# Designing a Helical Minibinder for an Acyl Carrier Protein

How does a small helical protein hold a surface that is greasy in the middle and charged around the edge? The target here is the acyl carrier protein from Actinoplanes, a member of the family that carries growing acyl chains during fatty acid and polyketide synthesis. A binder must cover the nonpolar patch while answering the charges beside it. All structures and binding effects below are computed, not measured, and may be wrong.

Target sequence: MTVPDTSQLLDDIRVALAEVMGDEVLLAVEITEDTRFDDDLALESIEFVALGEYLREKYGDRVDFARFIAGMELDEIMSLTVGRLVQYIAGTLATV

Starting design, 64 residues: MARRRRSREERRLLFVIAAKIVAAVFLGSFTEEVQRLLEENPEAREIYEEILEYKEELEKKKQQ

The two are predicted to dock like this:
Amino acid sequence: MTVPDTSQLLDDIRVALAEVMGDEVLLAVEITEDTRFDDDLALESIEFVALGEYLREKYGDRVDFARFIAGMELDEIMSLTVGRLVQYIAGTLATV
Amino acid sequence: MARRRRSREERRLLFVIAAKIVAAVFLGSFTEEVQRLLEENPEAREIYEEILEYKEELEKKKQQ
């Protein structure tokens, strides 16, 4: 059983964001684990849904944004970073 | 709707609202918290309608 490493997951998320928001996001924002979805990316609701769908198609139905968010408190959502998403995907894929 | 200056705090609040609505729509679980957000915030209602339309489009694509 193989889990993608953090570097690969981060690259996958960069690609996903470019697909959802347009390639220009990669020029405007340096996307790292510390990048915030709300403040740095200014991700809109539809883009957030599209990101979740893209990642579900890529990694399988177990990667589920709705469940990821439902498990978070409001203050965790307010500070949500790309790194938290990476950790969620890595953790999810590590379980069989 | 007239365009307004949005502070960093407002953008964060709108993101949290959007995330909660996405979770509610896709899980089919509307808590009292989400119901209040929809009742008290016109922006939340706009987000809800957009998300429903998008979800229906996704489901149409899957059904072909």
């Amino acid at each position: 059983m193989t889990v993608p490493d953090t570097s690969q997951l981060l690259d996958d998320i960069r690609v996903a964001l470019a697909e959802v928001m347009g390639d220009e996001v990669l020029l405007a924002v340096e996307i790292t684990e510390d990048t915030r979805f709300d403040d740095d990316l200014a991700l809109e609701s539809i883009e957030f849904v599209a990101l979740g769908e893209y990642l579900r198609e890529k990694y399988g139905d177990r990667v589920d944004f709705a469940r990821f968010i439902a498990g978070m408190e409001l203050d965790e959502i307010m500070s949500l970073t790309v790194g938290r998403l990476v950790q969620y995907i890595a953790g999810t894929l590590a379980t069989v | 709707m007239a365009r307004r200056r949005r502070s960093r705090e407002e953008r964060r609040l709108l993101f949290v609202i959007a995330a909660k609505i996405v979770a509610a729509v896709f899980l089919g679980s509307f808590t009292e918290e989400v119901q209040r957000l929809l009742e008290e915030n016109p922006e939340a209602r706009e987000i809800y309608e957009e998300i429903l339309e998008y979800k229906e489009e996704l489901e149409k694509k899957k059904q072909q």

The target's nonpolar surface includes Ile46, Phe48, Val49, Ala66, Ile69, Ala70, Ile77 and Met78. Around it lie acidic Asp38, Asp39, Glu44, Glu47 and Glu53, with basic Arg36, Arg56 and Arg67 nearby. The binder's first and third helices face this site. The starting design is the first working design, and each trial is compared with the working design of the moment.

## Trial 1: glutamate in place of Leu13, leucine in place of Lys20, valine in place of Ala23

What happens when three first-helix residues change together? Leu13 has no steady target contact. Lys20 lies against the target's Leu74 and Ile77, and Ala23 against its Ala66 and Ile69.

Result: the new design is expected to be a stronger binder, and it becomes the working design. Val23 keeps both of Ala23's contacts and adds the target's Ala70, while Leu20 only grazes Ile77 and Glu13 touches nothing steadily. The larger nonpolar side chain at 23 probably helps, but the three mutations are not separated.

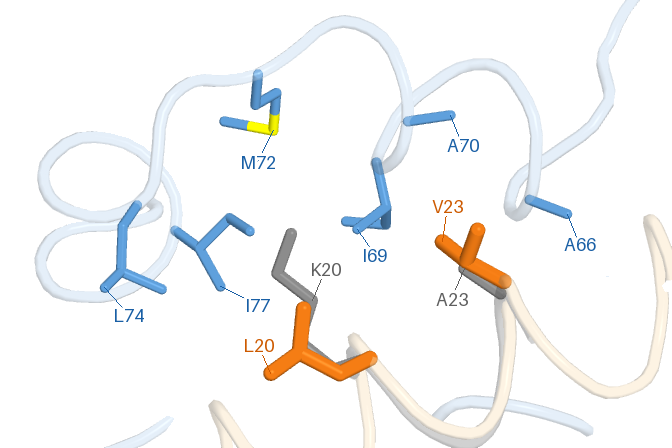
Valine in place of Ala23 and leucine in place of Lys20, with old side chains in gray, new ones in orange and target residues, including Ala66, Ile69, Ala70 and Ile77, in blue. Only one of the repeated predictions is pictured each time, with dashes for its possible hydrogen bonds; the text goes by what most predictions agree on, which may be fewer bonds.

## Trial 2: asparagine in place of Ala2, isoleucine in place of Val22

Does one extra carbon matter in the middle of the first helix? Val22 meets the target's Phe48 and Ala66. Ala2, in the loop before the helix, has no steady contact.

Result: this mutation pair is expected to enhance affinity and is carried forward. Ile22 touches Phe48, Val49, Ala66 and Ile69 on the target, whereas Asn2 still touches nothing steadily. The fuller nonpolar contact at 22 is the likelier reason, though the pair was tried only together.

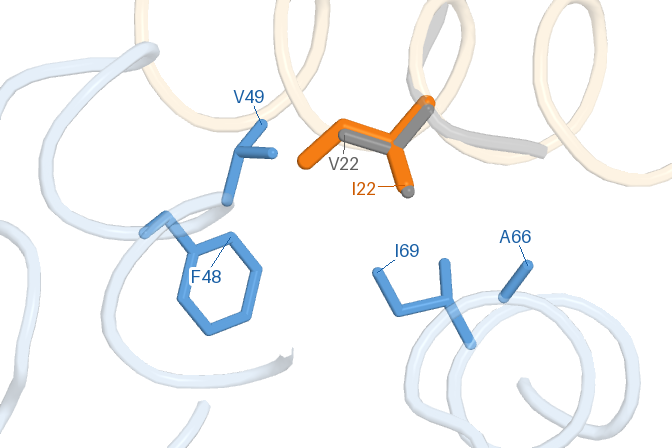
Isoleucine in place of Val22, with the target's Phe48, Val49, Ala66 and Ile69.

## Trial 3: leucine in place of Met1, phenylalanine in place of Tyr54

Is a hydroxyl useful on the third helix? Tyr54 rests against the target's Ile46, Val49 and Ala50. Met1 makes no steady contact.

Result: the variant is expected to be a stronger binder, so it is the new working design. Phe54 holds the same three target residues and adds Glu53; Leu1 remains without a steady contact. A purely nonpolar ring may suit these neighbors better, but Leu1 came with it.

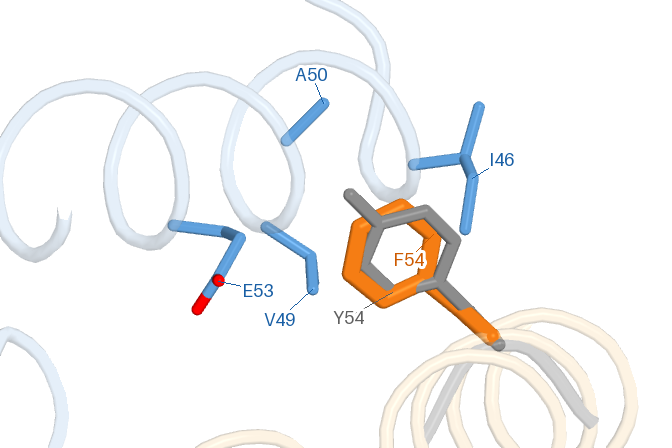
Phenylalanine in place of Tyr54, with the target's Ile46, Val49, Ala50 and Glu53.

## Trial 4: leucine in place of Phe15, tyrosine in place of Phe54, arginine in place of Lys62

Can a smaller nonpolar residue stand in for an aromatic one? Phe15 touches the target's Phe37, Asp38, Phe48 and Leu80. Phe54 has the contacts just described, and Lys62 sits near Arg56, a charge of the same sign.

Result: the variant is expected to be a much weaker binder and is set aside. Leu15 reaches Ile77 and Met78 instead of Phe15's four partners, Tyr54 loses Glu53, and Arg62 gains a salt bridge with Glu53. Losing the broad aromatic ring at 15 is a plausible cause, not an isolated one.

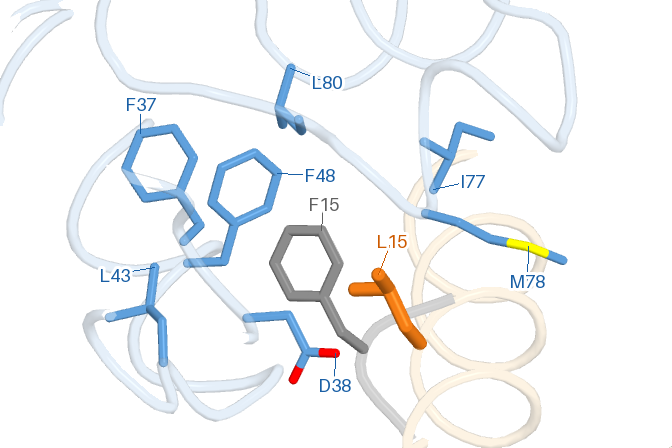
Leucine in place of Phe15, with target residues including Phe37, Asp38, Phe48, Ile77, Met78 and Leu80.

## Trial 5: tryptophan in place of Arg8, arginine in place of Glu50

What if a charge gives way to a large aromatic at one position, and a charge flips sign at another? Arg8 pairs with the target's Asp39 in a salt bridge. Glu50 hydrogen-bonds to its Ser45.

Result: the two mutations are expected to reduce affinity, and the working design stands. Trp8 still lies against Asp39 but cannot form the salt bridge, and Arg50 trades the hydrogen bond for contact with Ile46. The lost polar pairings may explain the drop.

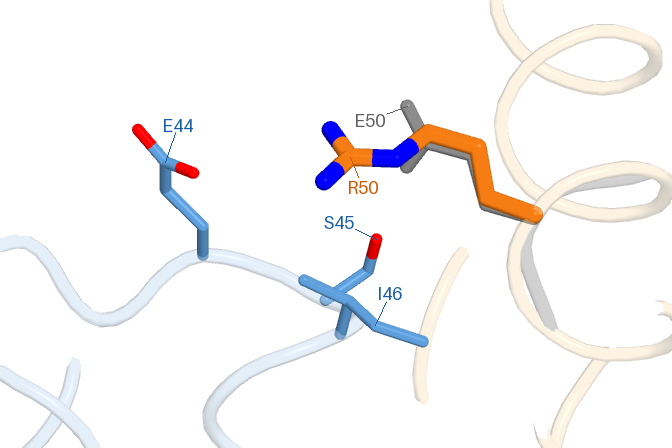
Arginine in place of Glu50, with the target's Glu44, Ser45 and Ile46.

## Trial 6: tyrosine in place of Arg4, tyrosine in place of Leu27

Can tyrosine serve at both ends of the first helix's contact area? Arg4, in the loop, only brushes the target's Val29, Asp40 and Ala42. Leu27 covers Ala66 and Arg67.

Result: a much weaker binder is expected, so neither mutation is kept. Tyr4 has no steady contact. Tyr27 retains both of Leu27's partners and even adds a hydrogen bond to the backbone of the target's Arg67. The contacts do not explain so large a loss.

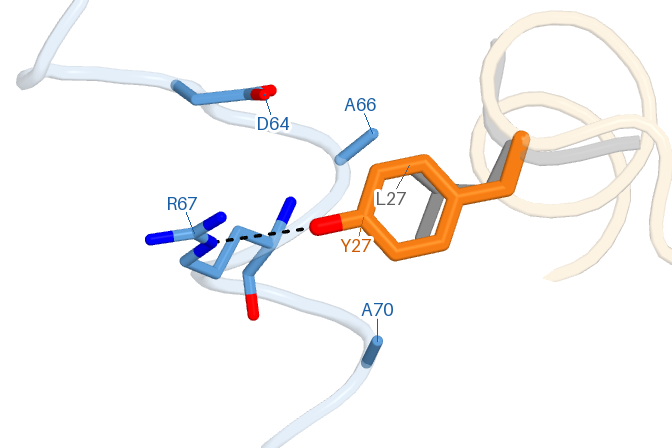
Tyrosine in place of Leu27, with the target's Asp64, Ala66, Arg67 and Ala70.

## Trial 7: lysine in place of Arg8, lysine in place of Ala19, arginine in place of Phe26

How much positive charge can the first helix carry? Arg8 has its salt bridge with the target's Asp39. Ala19 sits on Ile69, and Phe26 on Val49.

Result: affinity is expected to fall a great deal, and the working design is unchanged. The binder shifts on the target, and Phe15 loses Phe37, Asp38 and Leu80. Lys8 pairs with Asp38 and Asp39, Lys19 touches Ile69 and Ala70, and Arg26 pairs with Asp64. Charge placed at two formerly nonpolar positions probably disfavors the original fit.

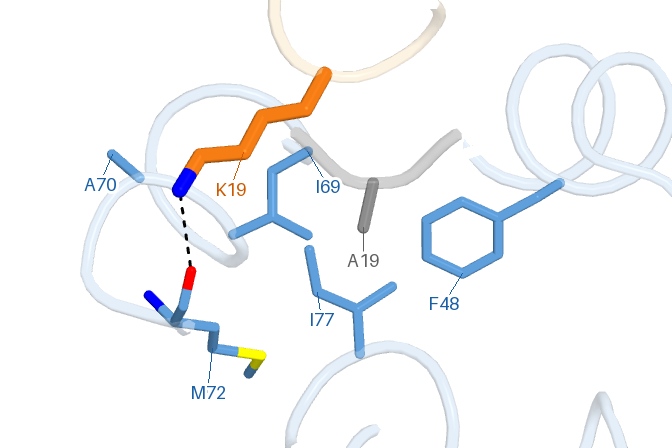
Lysine in place of Ala19, with the target's Phe48, Ile69, Ala70, Met72 and Ile77.

## Trial 8: isoleucine in place of Arg11, asparagine in place of Arg12, tyrosine in place of Ala18

Does the acidic edge need both arginines? Arg11 forms a salt bridge with the target's Asp39 and touches Ala42. Arg12 lies on Met78, and small Ala18 on Ser45.

Result: the variant is expected to be a far weaker binder and goes no further. The prediction settles on no reliable placement, so new contacts cannot be read. Removing two positive charges beside acidic residues may contribute, as may the bulkier residue at 18.

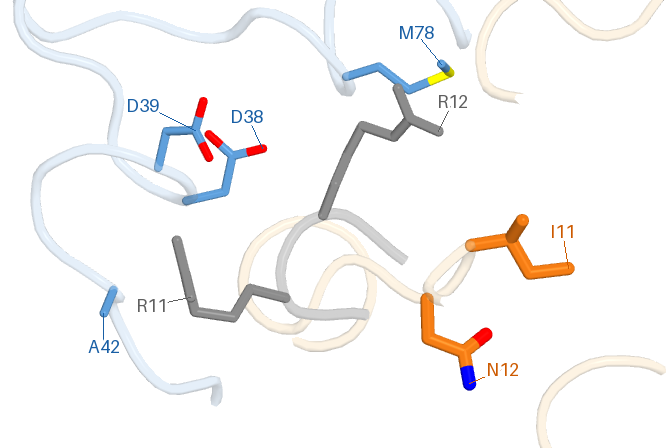
Asparagine in place of Arg12 and isoleucine in place of Arg11, laid onto the earlier design's pose, with the target's Asp38, Asp39, Ala42 and Met78.

## Trial 9: phenylalanine in place of Ile22, glutamate in place of Leu58

If isoleucine fits at 22, does a larger aromatic? Ile22 touches the target's Phe48, Val49, Ala66 and Ile69. Leu58, on the third helix, lies against Glu53.

Result: this pair is expected to reduce affinity, leaving the working design in place. Phe22 gains the target's Phe65 but loses Ile69. Glu58 now sits near Glu53 and Glu57, where repulsion between like charges is a likely penalty; the share due to Phe22 is unknown.

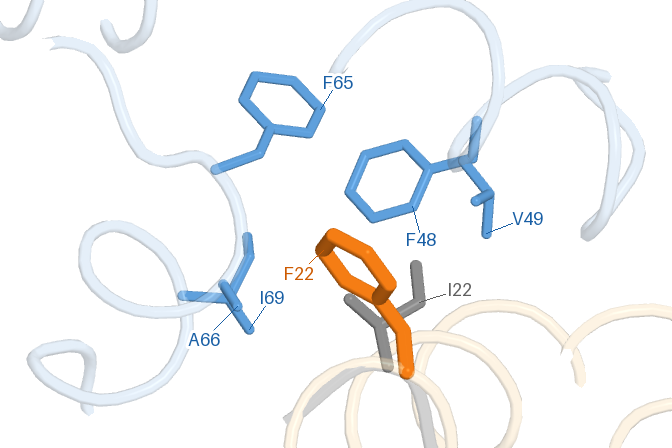
Phenylalanine in place of Ile22, with the target's Phe48, Val49, Phe65, Ala66 and Ile69.

## Trial 10: glutamate in place of Arg12, leucine in place of Phe26

What does reversing the charge at 12 do? Arg12 lies on the target's Met78, close to the acidic edge. Phe26 lies on Val49.

Result: a far weaker binder is expected, and the variant is dropped. Its placement is too uncertain to give contacts. An acid near Asp38 and Asp39 would plausibly be repelled, though the loss of the ring at 26 could matter too.

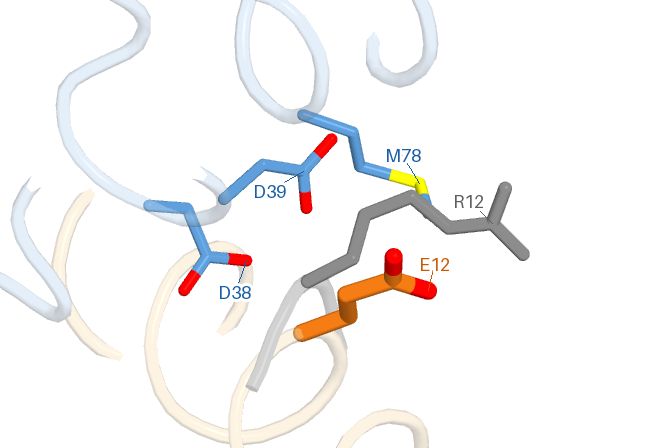
Glutamate in place of Arg12, with the target's Asp38, Asp39 and Met78.

## Trial 11: alanine in place of Arg12, alanine in place of Val23

Can both side chains be trimmed? Arg12 touches the target's Met78, and Val23 touches Ile69 and Ala70.

Result: the trimmed variant is expected to be a weaker binder, so the working design stays. Ala12 still meets Met78, but Ala23 keeps only Ile69. Less nonpolar surface at 23 and the missing charge at 12 are both reasonable causes.

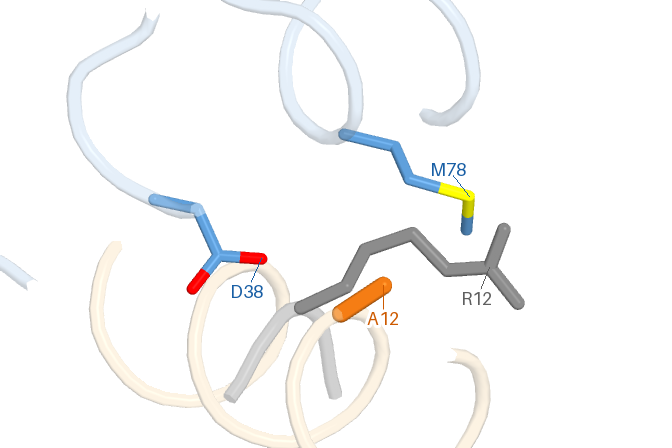
Alanine in place of Arg12, with the target's Asp38 and Met78.

## Trial 12: methionine in place of Arg3, arginine in place of Lys62

Is a salt bridge from the loop worth more than a nonpolar contact? Arg3 pairs with the target's Glu47. Lys62 sits near the like-charged Arg56.

Result: the change is expected to enhance affinity, and this becomes the working design. Met3 lies against the target's Ala42 and Glu44, while Arg62 has no steady contact. Met3's nonpolar side chain may suit Ala42, but the two mutations arrived together.

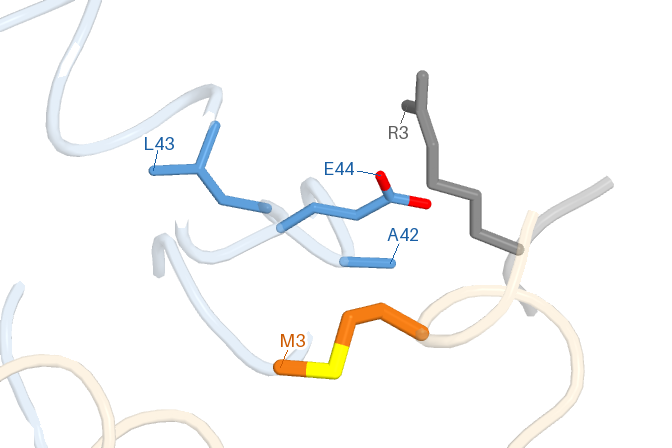
Methionine in place of Arg3, with the old binder laid onto the new pose and the target's Ala42, Leu43 and Glu44.

## Trial 13: aspartate in place of Arg12, tyrosine in place of Phe26

Would a shorter acid be tolerated at 12? Arg12 now forms salt bridges with the target's Asp38 and Asp39, despite having Arg36 nearby. Phe26 rests on Val49.

Result: the variant is expected to be a weaker binder and is not adopted. Asp12 faces Asp38 and Asp39 with the same charge, a likely source of repulsion, while Tyr26 keeps the Val49 contact.

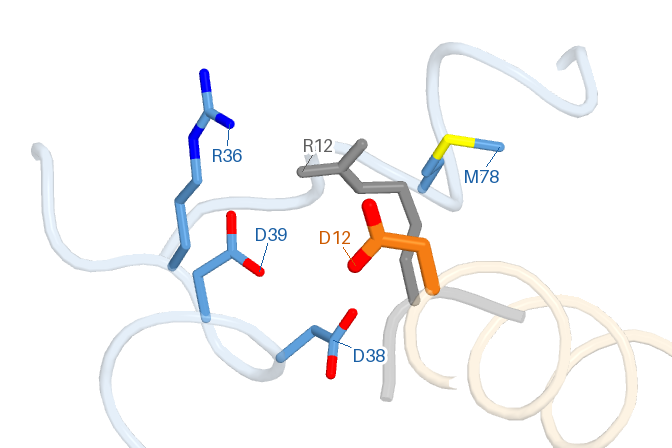
Aspartate in place of Arg12, with the target's Arg36, Asp38, Asp39 and Met78.

## Trial 14: serine in place of Ile47, tyrosine in place of Glu50

How should the third helix meet the target's Ser45? Ile47 touches it through nonpolar contact, and Glu50 hydrogen-bonds to it.

Result: affinity is expected to drop sharply, and neither mutation is retained. Ser47 now makes the hydrogen bond to Ser45, but Tyr50 merely grazes Ile46. Swapping nonpolar Ile47 for a small polar residue may cost more than its new bond returns.

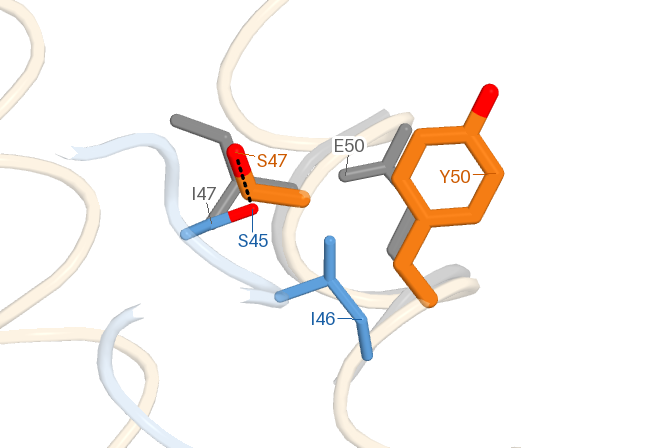
Tyrosine in place of Glu50 and serine in place of Ile47, with the target's Ser45 and Ile46.

## Trial 15: arginine in place of Met3, valine in place of Leu27

Does arginine at 3 do better in the present setting? Met3 touches the target's Ala42 and Glu44, and Leu27 touches Ala66 and Arg67.

Result: the pair is expected to reduce affinity, so the working design keeps Met3 and Leu27. Arg3 forms salt bridges with Glu44 and Glu47, yet Val27 loses Arg67. The shorter side chain at 27 may outweigh the added pairing.

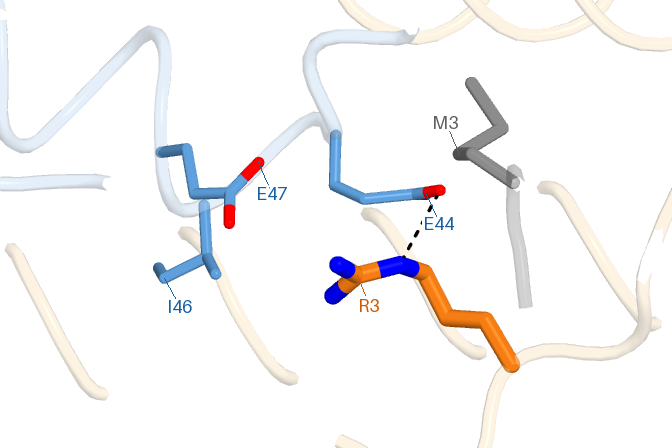
Arginine in place of Met3, with the old binder laid onto the new pose and the target's Glu44, Ile46 and Glu47.

## Trial 16: asparagine in place of Leu1, valine in place of Phe54

Must the nonpolar residue at 54 be aromatic? Phe54 touches the target's Ile46, Val49, Ala50 and Glu53. Leu1 just skims Glu44.

Result: the variant is expected to bind about equally well, and the working design is kept. Val54 retains Ile46 and Val49 but loses Ala50 and Glu53; Asn1 changes little. Val54 is still nonpolar, which may be why little is lost.

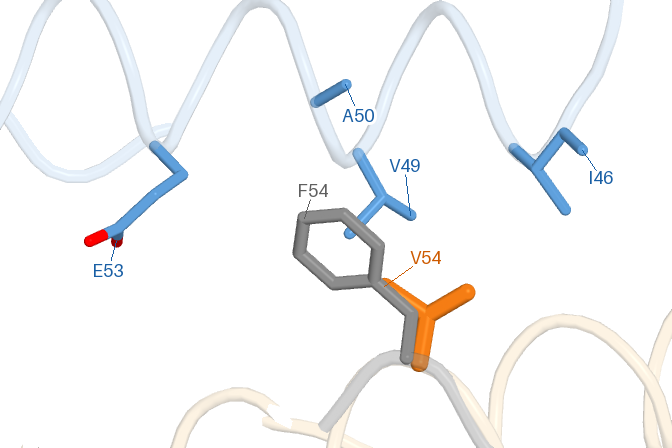
Valine in place of Phe54, with the target's Ile46, Val49, Ala50 and Glu53.

## The final design

The overall best is the working design from trial 12, expected to be a far stronger binder than the start.

Final design: LNMRRRSREERRELFVIAALIIVAVFLGSFTEEVQRLLEENPEAREIYEEILEFKEELEKKRQQ

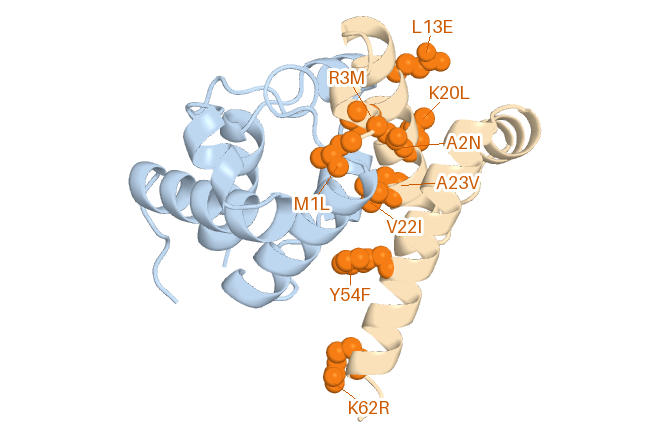
The whole final complex, with the target in pale blue, the binder in pale orange and the side chains that differ from the start as orange spheres.

## What this target wants from a binder

The predictions favor a nonpolar stripe along the first helix: phenylalanine at 15 and 26, isoleucine at 22, valine at 23 and leucine at 27. Size matters as well as polarity, since valine is favored over alanine at 23 in both directions tried, and phenylalanine at 22 appears in a weaker variant. Small alanines at 18 and 19 also look worth keeping.

Toward the acidic edge, positive charge is favored. Arginine at 12 outlasts asparagine, glutamate, alanine and aspartate, and arginines at 8 and 11 also remain. At 3, however, methionine is preferred to arginine in both directions, so a salt bridge is not always the better choice.

On the third helix, the predictions favor nonpolar residues at 47, 54 and 58, with glutamate at 50 beside the target's Ser45. At 54, phenylalanine looks better than tyrosine, while valine seems nearly as good.

What to avoid is acid facing the target's acids, and charge set into the nonpolar stripe. Every trial combined mutations, so these lessons about single positions remain tentative.